# Side-chain replacements in a minibinder for a DUF2383 protein

The target was a DUF2383 domain-containing protein from Cystobacterineae.

Target sequence: MAQAGKDVETLNSFLRGEISAVETYRQAMGHIEHDVRRRTLEECLKDHEQRVEALKERIRQLDGEPAEGSGVWGVFAKVVQGGADLLGEDKAISALEEGEDKGLRDYEQNAGKVHGDLRRFVRMELLPKQKSTHKKLSHLKHTLH

Starting binder sequence: QYEEDGPVLILKLIAFGVPESNPDHKEMTALADALKTASENGDLDGMIRALEDFLDVLERRKQ

Here is the predicted structure of the unmutated complex.
Amino acid sequence: MAQAGKDVETLNSFLRGEISAVETYRQAMGHIEHDVRRRTLEECLKDHEQRVEALKERIRQLDGEPAEGSGVWGVFAKVVQGGADLLGEDKAISALEEGEDKGLRDYEQNAGKVHGDLRRFVRMELLPKQKSTHKKLSHLKHTLH
Amino acid sequence: QYEEDGPVLILKLIAFGVPESNPDHKEMTALADALKTASENGDLDGMIRALEDFLDVLERRKQ
């Protein structure tokens, strides 16, 4: 695979992870009643939405096609709504925090797979912002009782 | 550190809300694993099937 195609593939892998995070936050927030928890989740959701847009823009600059969610997320929404009684708010927040762990690790482990300006984009924009998002949610998780 | 995607972990946590002695627990856990495998392979149809099957279990449990 040509290097530009490999770079697009790596960015789309990051983009799929960010879209997954956006959809997970959207569903989890629908069942959060605590004002402070809800505001923190809204901040984290916005962080992920911003990274989705940044990734899409960079992929388009490479003449690549940004990955899309298709019909997966509509069914996921129904699953979360149908399973809300079994999940609970605290477990939902824990799942979000563990997703942030995975997202951070994905950036750390795969930043070297892109080249040139794209490597700087990942290491200097995406990774620090993911660290910030992870810290917000990790802090929230540690306040659960 | 947990290495699961958010959606996969949510399915697993929902499944853990069902007692291990109930056959639904094993079925739901297997479907969460199917979602993980489909997601890792970029298999969108597989993801939809796993989620729809998981939803079917949830709907049966509410009958």

All structures and outcomes below were computed, and none was confirmed by experiment.

## The central hydrophobic contacts

The first step, Ile10→Leu in helix 1 of the binder, strengthened the modelled interaction. Isoleucine had rested against the target's Phe76, Leu87 and Ala95, and leucine kept these partners while also reaching Thr24. The two side chains are isomers, so the benefit probably came from shape or from leucine's greater ease in a helix. This variant became the incumbent, the best design so far and the base for further replacements.

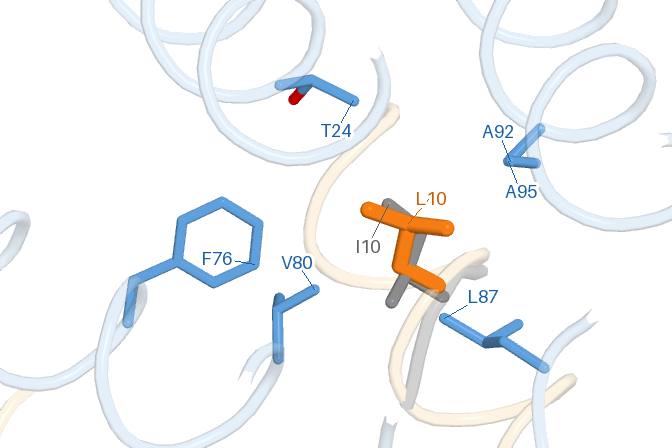
Ile10→Leu, with the old side chain in gray, the new one in orange and target residues, including Thr24, Phe76, Leu87 and Ala95, in blue. Only one of the repeated predictions is pictured each time, with dashes for its possible hydrogen bonds; a bond that most other predictions lack is treated as absent in the text.

One turn along the helix, Ile14→Phe brought a large predicted loss. Ile14 had lain against Gly83, Leu86 and Leu87 of the target, whereas the variant could not be placed with confidence. A glycine lets a neighbouring helix approach closely, and a rigid ring may have been too bulky there. Ile14 stayed.

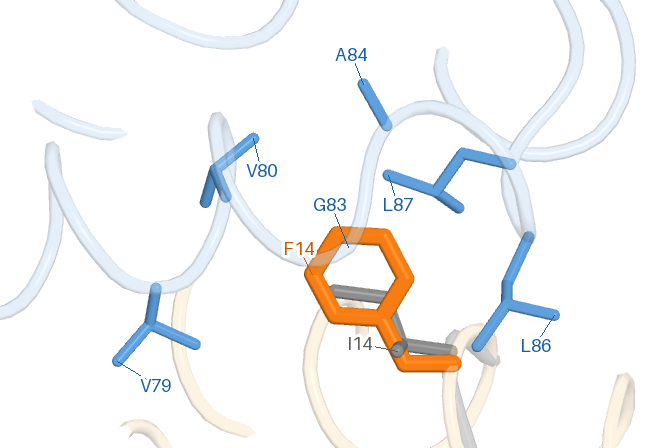
Ile14→Phe laid onto the earlier design's pose, near target Gly83, Leu86 and Leu87.

The next step paired Asp5→Ala in helix 1 with Leu55→Val in helix 3, and gave a far poorer predicted binder. Both smaller residues kept their target partners, Lys102 for position 5 and Lys78 and Val79 for position 55. Elsewhere, however, binder Glu3 lost its salt bridge to target Arg105, and binder Pro7 left target Ser20. The loss could not be assigned to either replacement, and both were dropped.

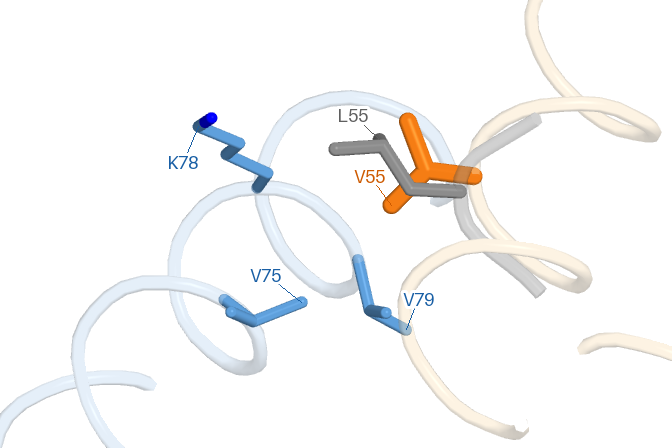
Leu55→Val beside target Val75, Lys78 and Val79.

## The N-terminal loop and helix 1

With Gln1→Glu in the binder's opening loop and Pro7→His in helix 1, the modelled interaction became much weaker. Gln1 had only grazed target Arg105, while Pro7 had sat against target Ser20, Trp73 and Phe76. No reliable complex emerged for the variant. Proline's compact ring suits aromatic surfaces, making its removal the likelier cause, although this step did not separate the two replacements.

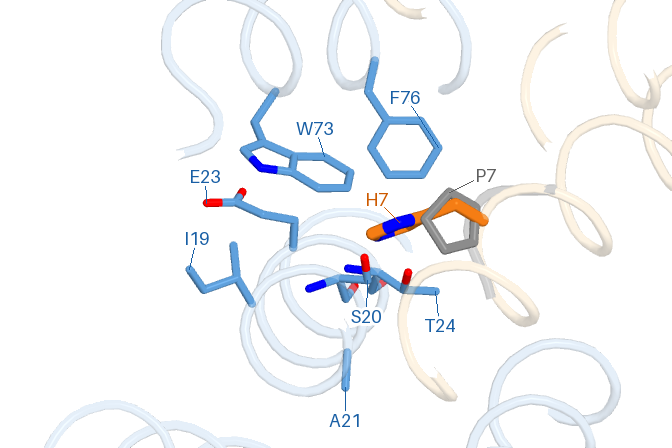
Pro7→His superimposed on the earlier design's pose, with target Ser20, Trp73 and Phe76.

Combining Glu3→Asn with Ile14→Met produced a predicted loss. The short, neutral asparagine gave up the salt bridge to target Arg105 and hardly reached the surface. Methionine retained the partners of Ile14 and added target Val79 and Val80, but binder Leu11 came away from target Phe76. Extra contacts at one position did not ensure a better interface overall, and neither replacement was kept.

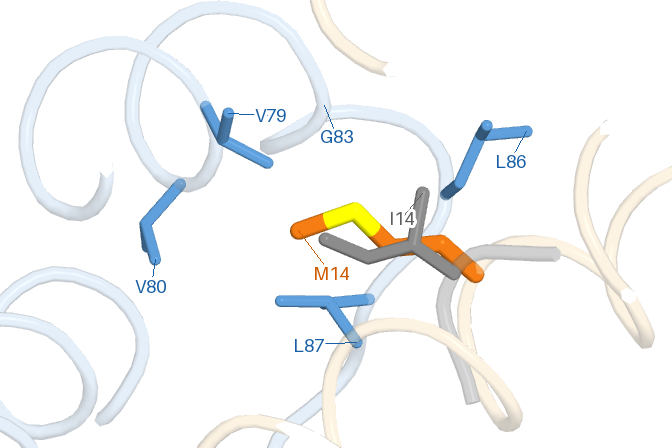
Ile14→Met among target Val79, Val80, Gly83, Leu86 and Leu87.

Leu13→Ala, in helix 1, made a better predicted binder. Leucine had touched target Lys91 and Ala95, and alanine kept only Lys91. Meanwhile binder Leu10 gained target Ala28 and Ala92, and binder Tyr2 met target Asp106, though the salt bridge to target Arg105 disappeared. A small, helix-favoring residue may have let Leu10 settle more deeply. The incumbent now carried Leu10 and Ala13.

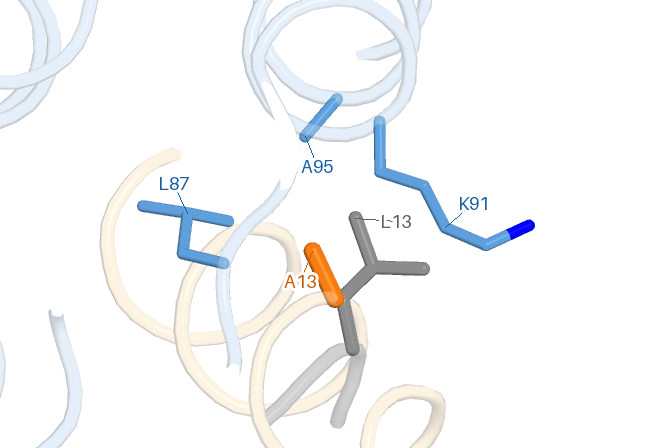
Leu13→Ala next to target Leu87, Lys91 and Ala95.

## The two-helix face and its borders

Leu11→Pro in helix 1, together with Leu55→Trp in helix 3, greatly weakened the modelled interaction. Both leucines had contacted target Val79, with Leu11 also on target Phe76 and Leu55 on target Lys78. The variant had no dependable placement. Proline within a helix removes a backbone hydrogen bond, and tryptophan needs much more room than leucine, so either could have been responsible.

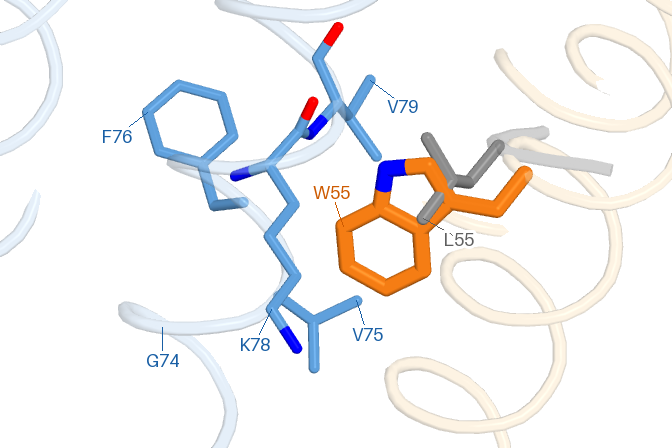
Leu55→Trp laid onto the earlier design's pose, near target Val75, Lys78 and Val79.

Glu3→Asp shortened a loop side chain by one carbon, and the predicted loss was large. In this incumbent, Glu3 formed a salt bridge with target Lys102; with aspartate, the binder's position became uncertain. The charge was unchanged, which suggested that reach or loop conformation mattered, but the contacts did not explain so large an effect.

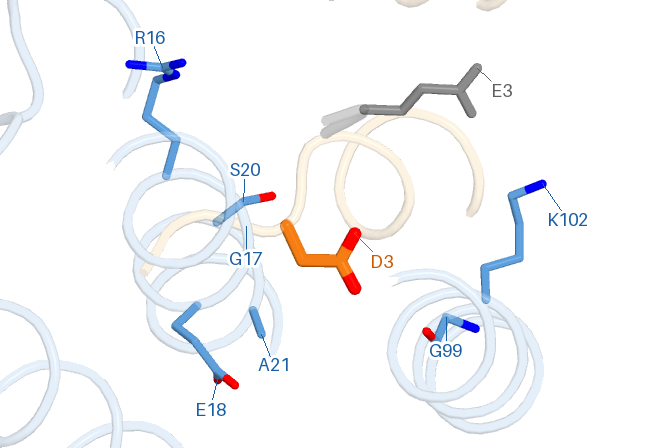
Glu3→Asp overlaid on the earlier design's pose, with target Arg16, Ser20 and Lys102.

Back in helix 1, Ile14→Leu yielded a much poorer predicted binder. The fit against target Gly83, Leu86 and Leu87 gave way to a complex too uncertain to interpret. The same exchange had helped at position 10, so a conservative replacement depended on its setting. Taken with the phenylalanine and methionine variants, this suggested that the site favored isoleucine's branch close to the backbone.

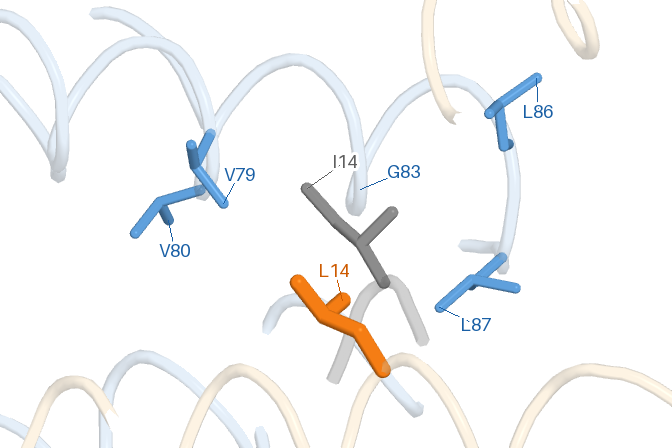
Ile14→Leu with target Val79, Gly83, Leu86 and Leu87.

The pair Leu9→Tyr in helix 1 and Arg61→Trp in helix 3 led to a steep predicted loss. Leu9 had leaned on target Ala95 and Glu98, while Arg61 had scarcely met target Leu86. No trustworthy arrangement was found for the variant. Crowding at the more closely engaged position 9 was plausible, but neither replacement was tested alone.

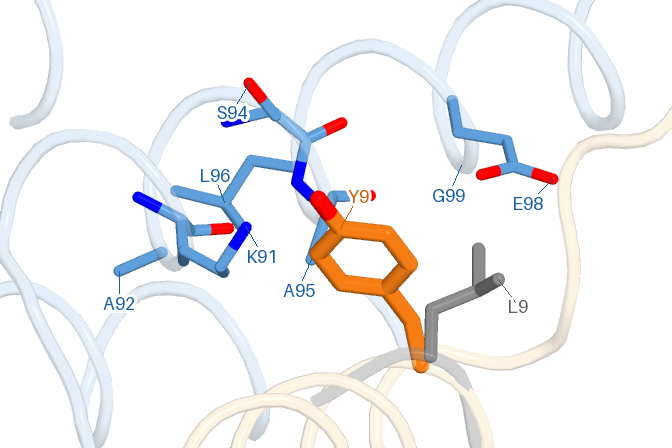
Leu9→Tyr placed on the earlier design's pose, near target Ala95 and Glu98.

After Leu51→Tyr in helix 3, the modelled interaction was far weaker. Leu51 had covered a nonpolar patch formed by target Val75, Phe76 and Val79, and the variant could not be positioned reliably. Tyrosine probably fitted poorly because its ring is long and flat, and its hydroxyl is costly to bury without a hydrogen-bond partner.

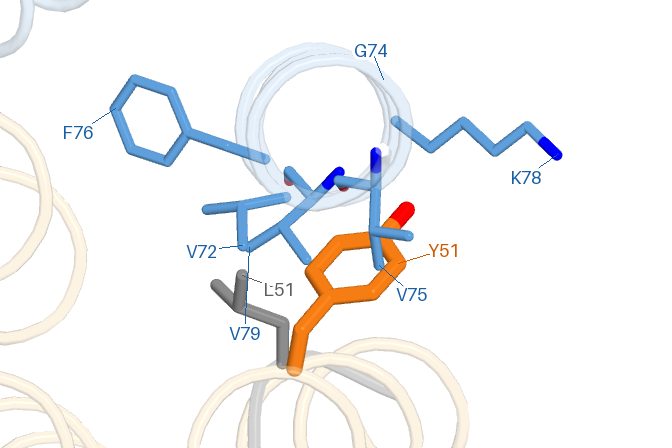
Leu51→Tyr laid onto the earlier design's pose, against target Val75, Phe76 and Val79.

Pro7→Leu, made alone, caused a large predicted loss. Proline had contacted both Trp73 and Phe76 of the target, but leucine reached only Phe76. Further along helix 1, binder Asp5, Leu9 and Leu10 lost target Lys102, Ala95 and Ala28, respectively. As the histidine variant had also suggested, a larger residue here seemed to disturb the seating of the helix.

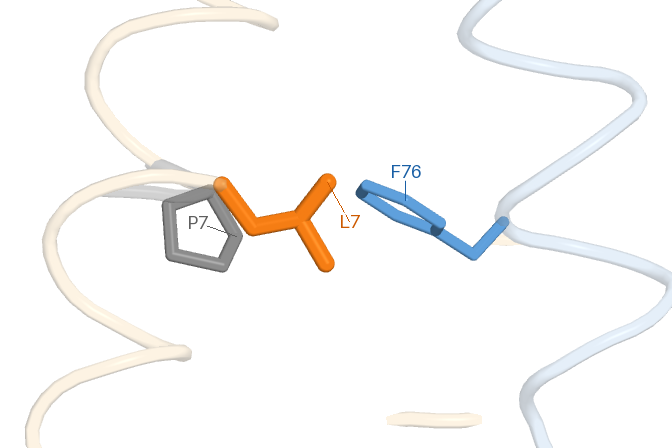
Pro7→Leu beside target Phe76, with the old binder laid onto the new pose.

Leu11→Tyr also made a far poorer predicted binder. Leu11 had shared target Phe76 and Val79 with binder Leu51, where the two helices met the target together. The variant gave no convincing complex, so the cause could only be inferred: this junction probably had little room for a larger, partly polar side chain.

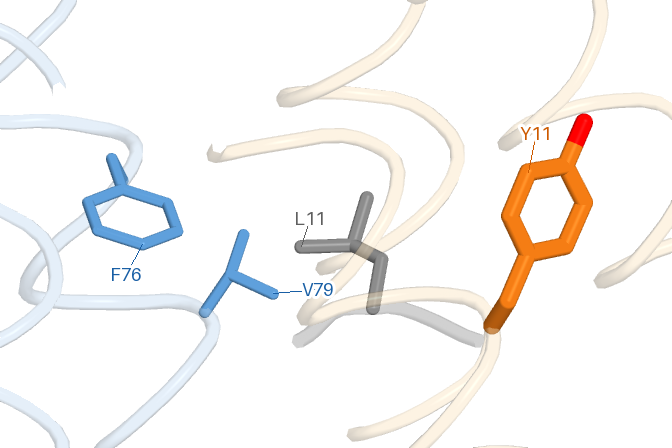
Leu11→Tyr superimposed on the earlier design's pose, with target Phe76 and Val79.

## The rim of the interface

At the end of helix 3, Lys62→Leu sharply weakened the modelled interaction. Lysine had donated a hydrogen bond to the backbone of target Gly82. Leucine instead lay against target His31, Asp85 and Leu86, and the binder shifted, losing contacts at its own Tyr2, Asp5 and Leu9. The new packing may have drawn it into a less favorable position. The incumbent was unchanged.

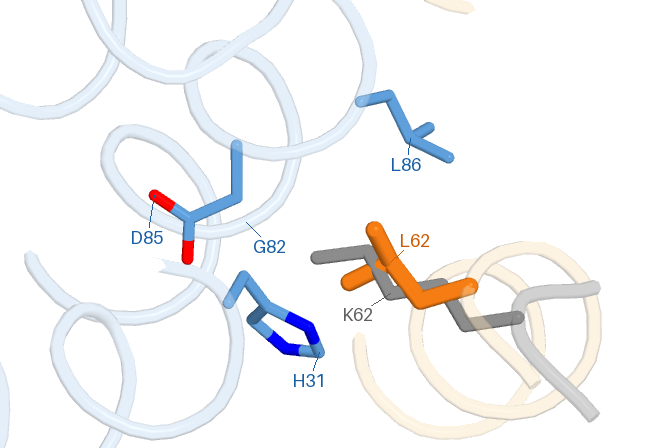
Lys62→Leu near target His31, Gly82, Asp85 and Leu86, with the old binder laid onto the new pose.

Glu4→Val and Asp5→Tyr, where the opening loop entered helix 1, together delivered a predicted gain. Glu4 had rested on target Ser20, which valine only brushed. Tyr5 gave up aspartate's salt bridge to target Lys102, but spread across target Glu98, Gly99 and Lys102 and formed a hydrogen bond to Glu98. In the loop, binder Gln1 and Glu3 reached target Arg16, and binder Tyr2 moved from target Asp106 to Ser70.

Tyrosine can cover the flat surface over a glycine while offering a polar tip, which may have helped, though its share could not be separated from valine's. Both replacements entered the incumbent.

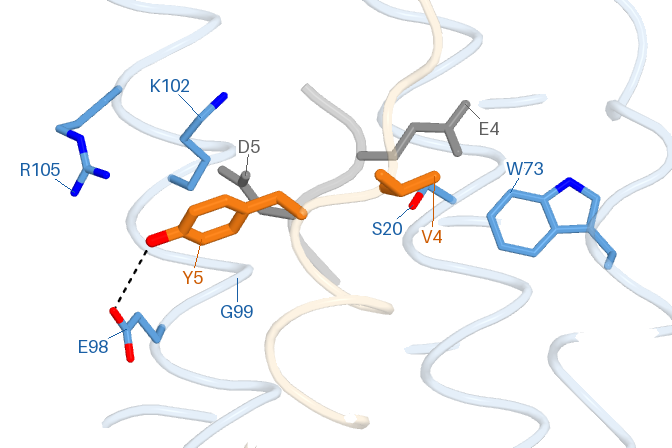
Glu4→Val and Asp5→Tyr with target Ser20, Trp73, Glu98, Gly99 and Lys102.

Phe16→Met, late in helix 1, left the modelled interaction about the same. Either side chain lay against target Lys91, so an aromatic ring appeared unnecessary there. Some loop contacts vanished, while binder Pro7 and Leu10 picked up target Ser20 and Thr24, respectively. The incumbent retained Phe16.

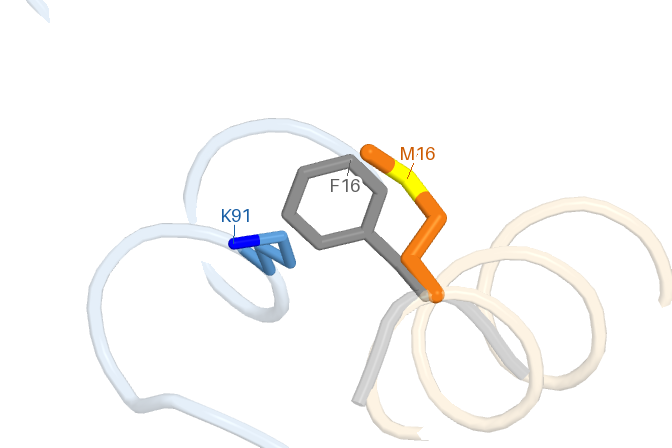
Phe16→Met beside target Lys91.

Lys62→His brought neither a predicted gain nor a loss. Histidine lacked the hydrogen bond to target Gly82 and only skimmed that residue and Asp85. The bond therefore looked dispensable, and the earlier loss with leucine more likely reflected the shift of the binder. Lys62 remained.

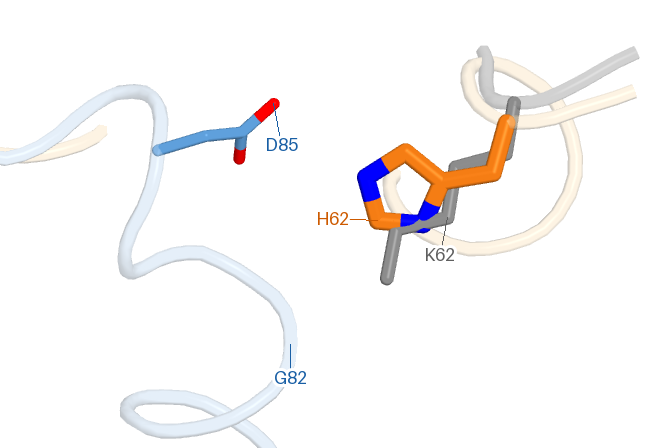
Lys62→His near target Gly82 and Asp85.

Leu55→Tyr with Arg61→His, both in helix 3, gave a comparable predicted binder. Tyrosine preserved the contacts with target Lys78 and Val79, and histidine, like arginine, made only glancing contact with target Leu86. Position 55 thus accepted a ring in this pairing, perhaps because the neighbouring target lysine was flexible. Neither replacement was carried forward.

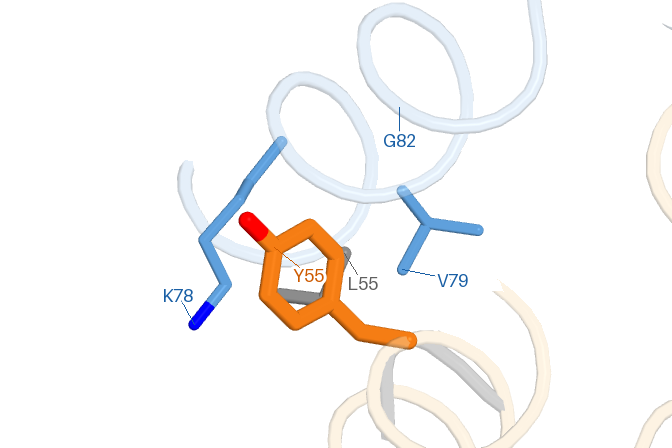
Leu55→Tyr against target Lys78, Val79 and Gly82.

With Glu3→Gln, predicted binding was essentially unchanged. Glu3 now lay on target Arg16, Gly17 and Ser20, with a backbone hydrogen bond to Ser20, but was close to the like charge of target Asp106. Glutamine removed that repulsion yet touched the target only lightly, and binder Tyr5 lost its hydrogen bond to target Glu98. These effects may have cancelled, and Glu3 was kept.

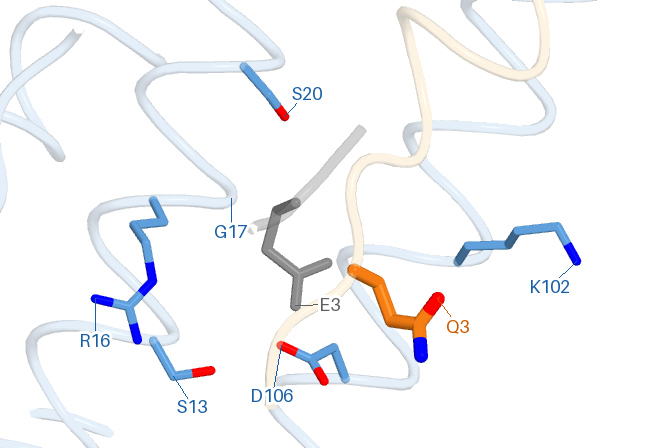
Glu3→Gln among target Arg16, Gly17, Ser20 and Asp106.

## The interface as a whole

The best design overall carried Glu4→Val, Asp5→Tyr, Ile10→Leu and Leu13→Ala, and was a far better predicted binder than the starting sequence.

Final binder sequence: QYEVYGPVLLLKAIAFGVPESNPDHKEMTALADALKTASENGDLDGMIRALEDFLDVLERRKQ

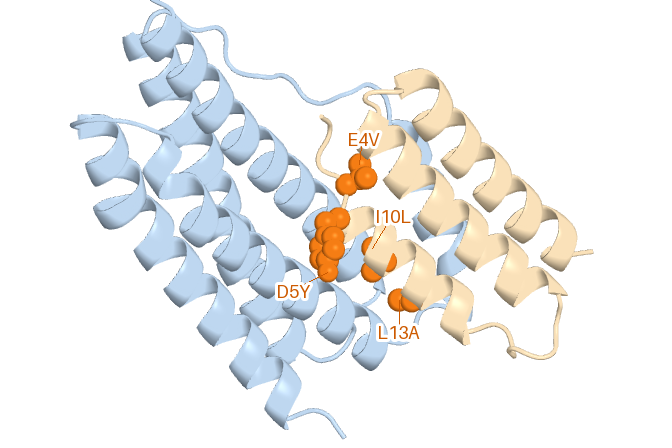
The whole final complex, with the target in pale blue, the binder in pale orange and side chains that differ from the start as orange spheres.

The predictions favored a closely fitted aliphatic face over the target's surface from Trp73 to Leu87. On binder helix 1, this meant proline at position 7, leucines at 10 and 11, and isoleucine at 14, with a small alanine beside them at 13. Helix 3 supplied Leu51 against target Val75, Phe76 and Val79. Binder Met47, Phe54 and Leu58 extended this face but were never varied.

At the rim, the predictions favored binder Val4 and Tyr5 as a pair, with the ring over target Glu98, Gly99 and Lys102. They tolerated methionine at binder position 16, histidine at 62, tyrosine at 55 alongside histidine at 61, and glutamine at 3 once Val4 and Tyr5 were present.

They argued against aromatic rings at binder positions 11, 14 and 51, leucine at 7, 14 or 62, and aspartate at 3 in the loop where it was tried. Tyrosine at 9, proline at 11 and valine or tryptophan at 55 were suspect only as members of pairs. In these models, the shape of a side chain at the centre of the interface appeared to matter more than added hydrophobic bulk.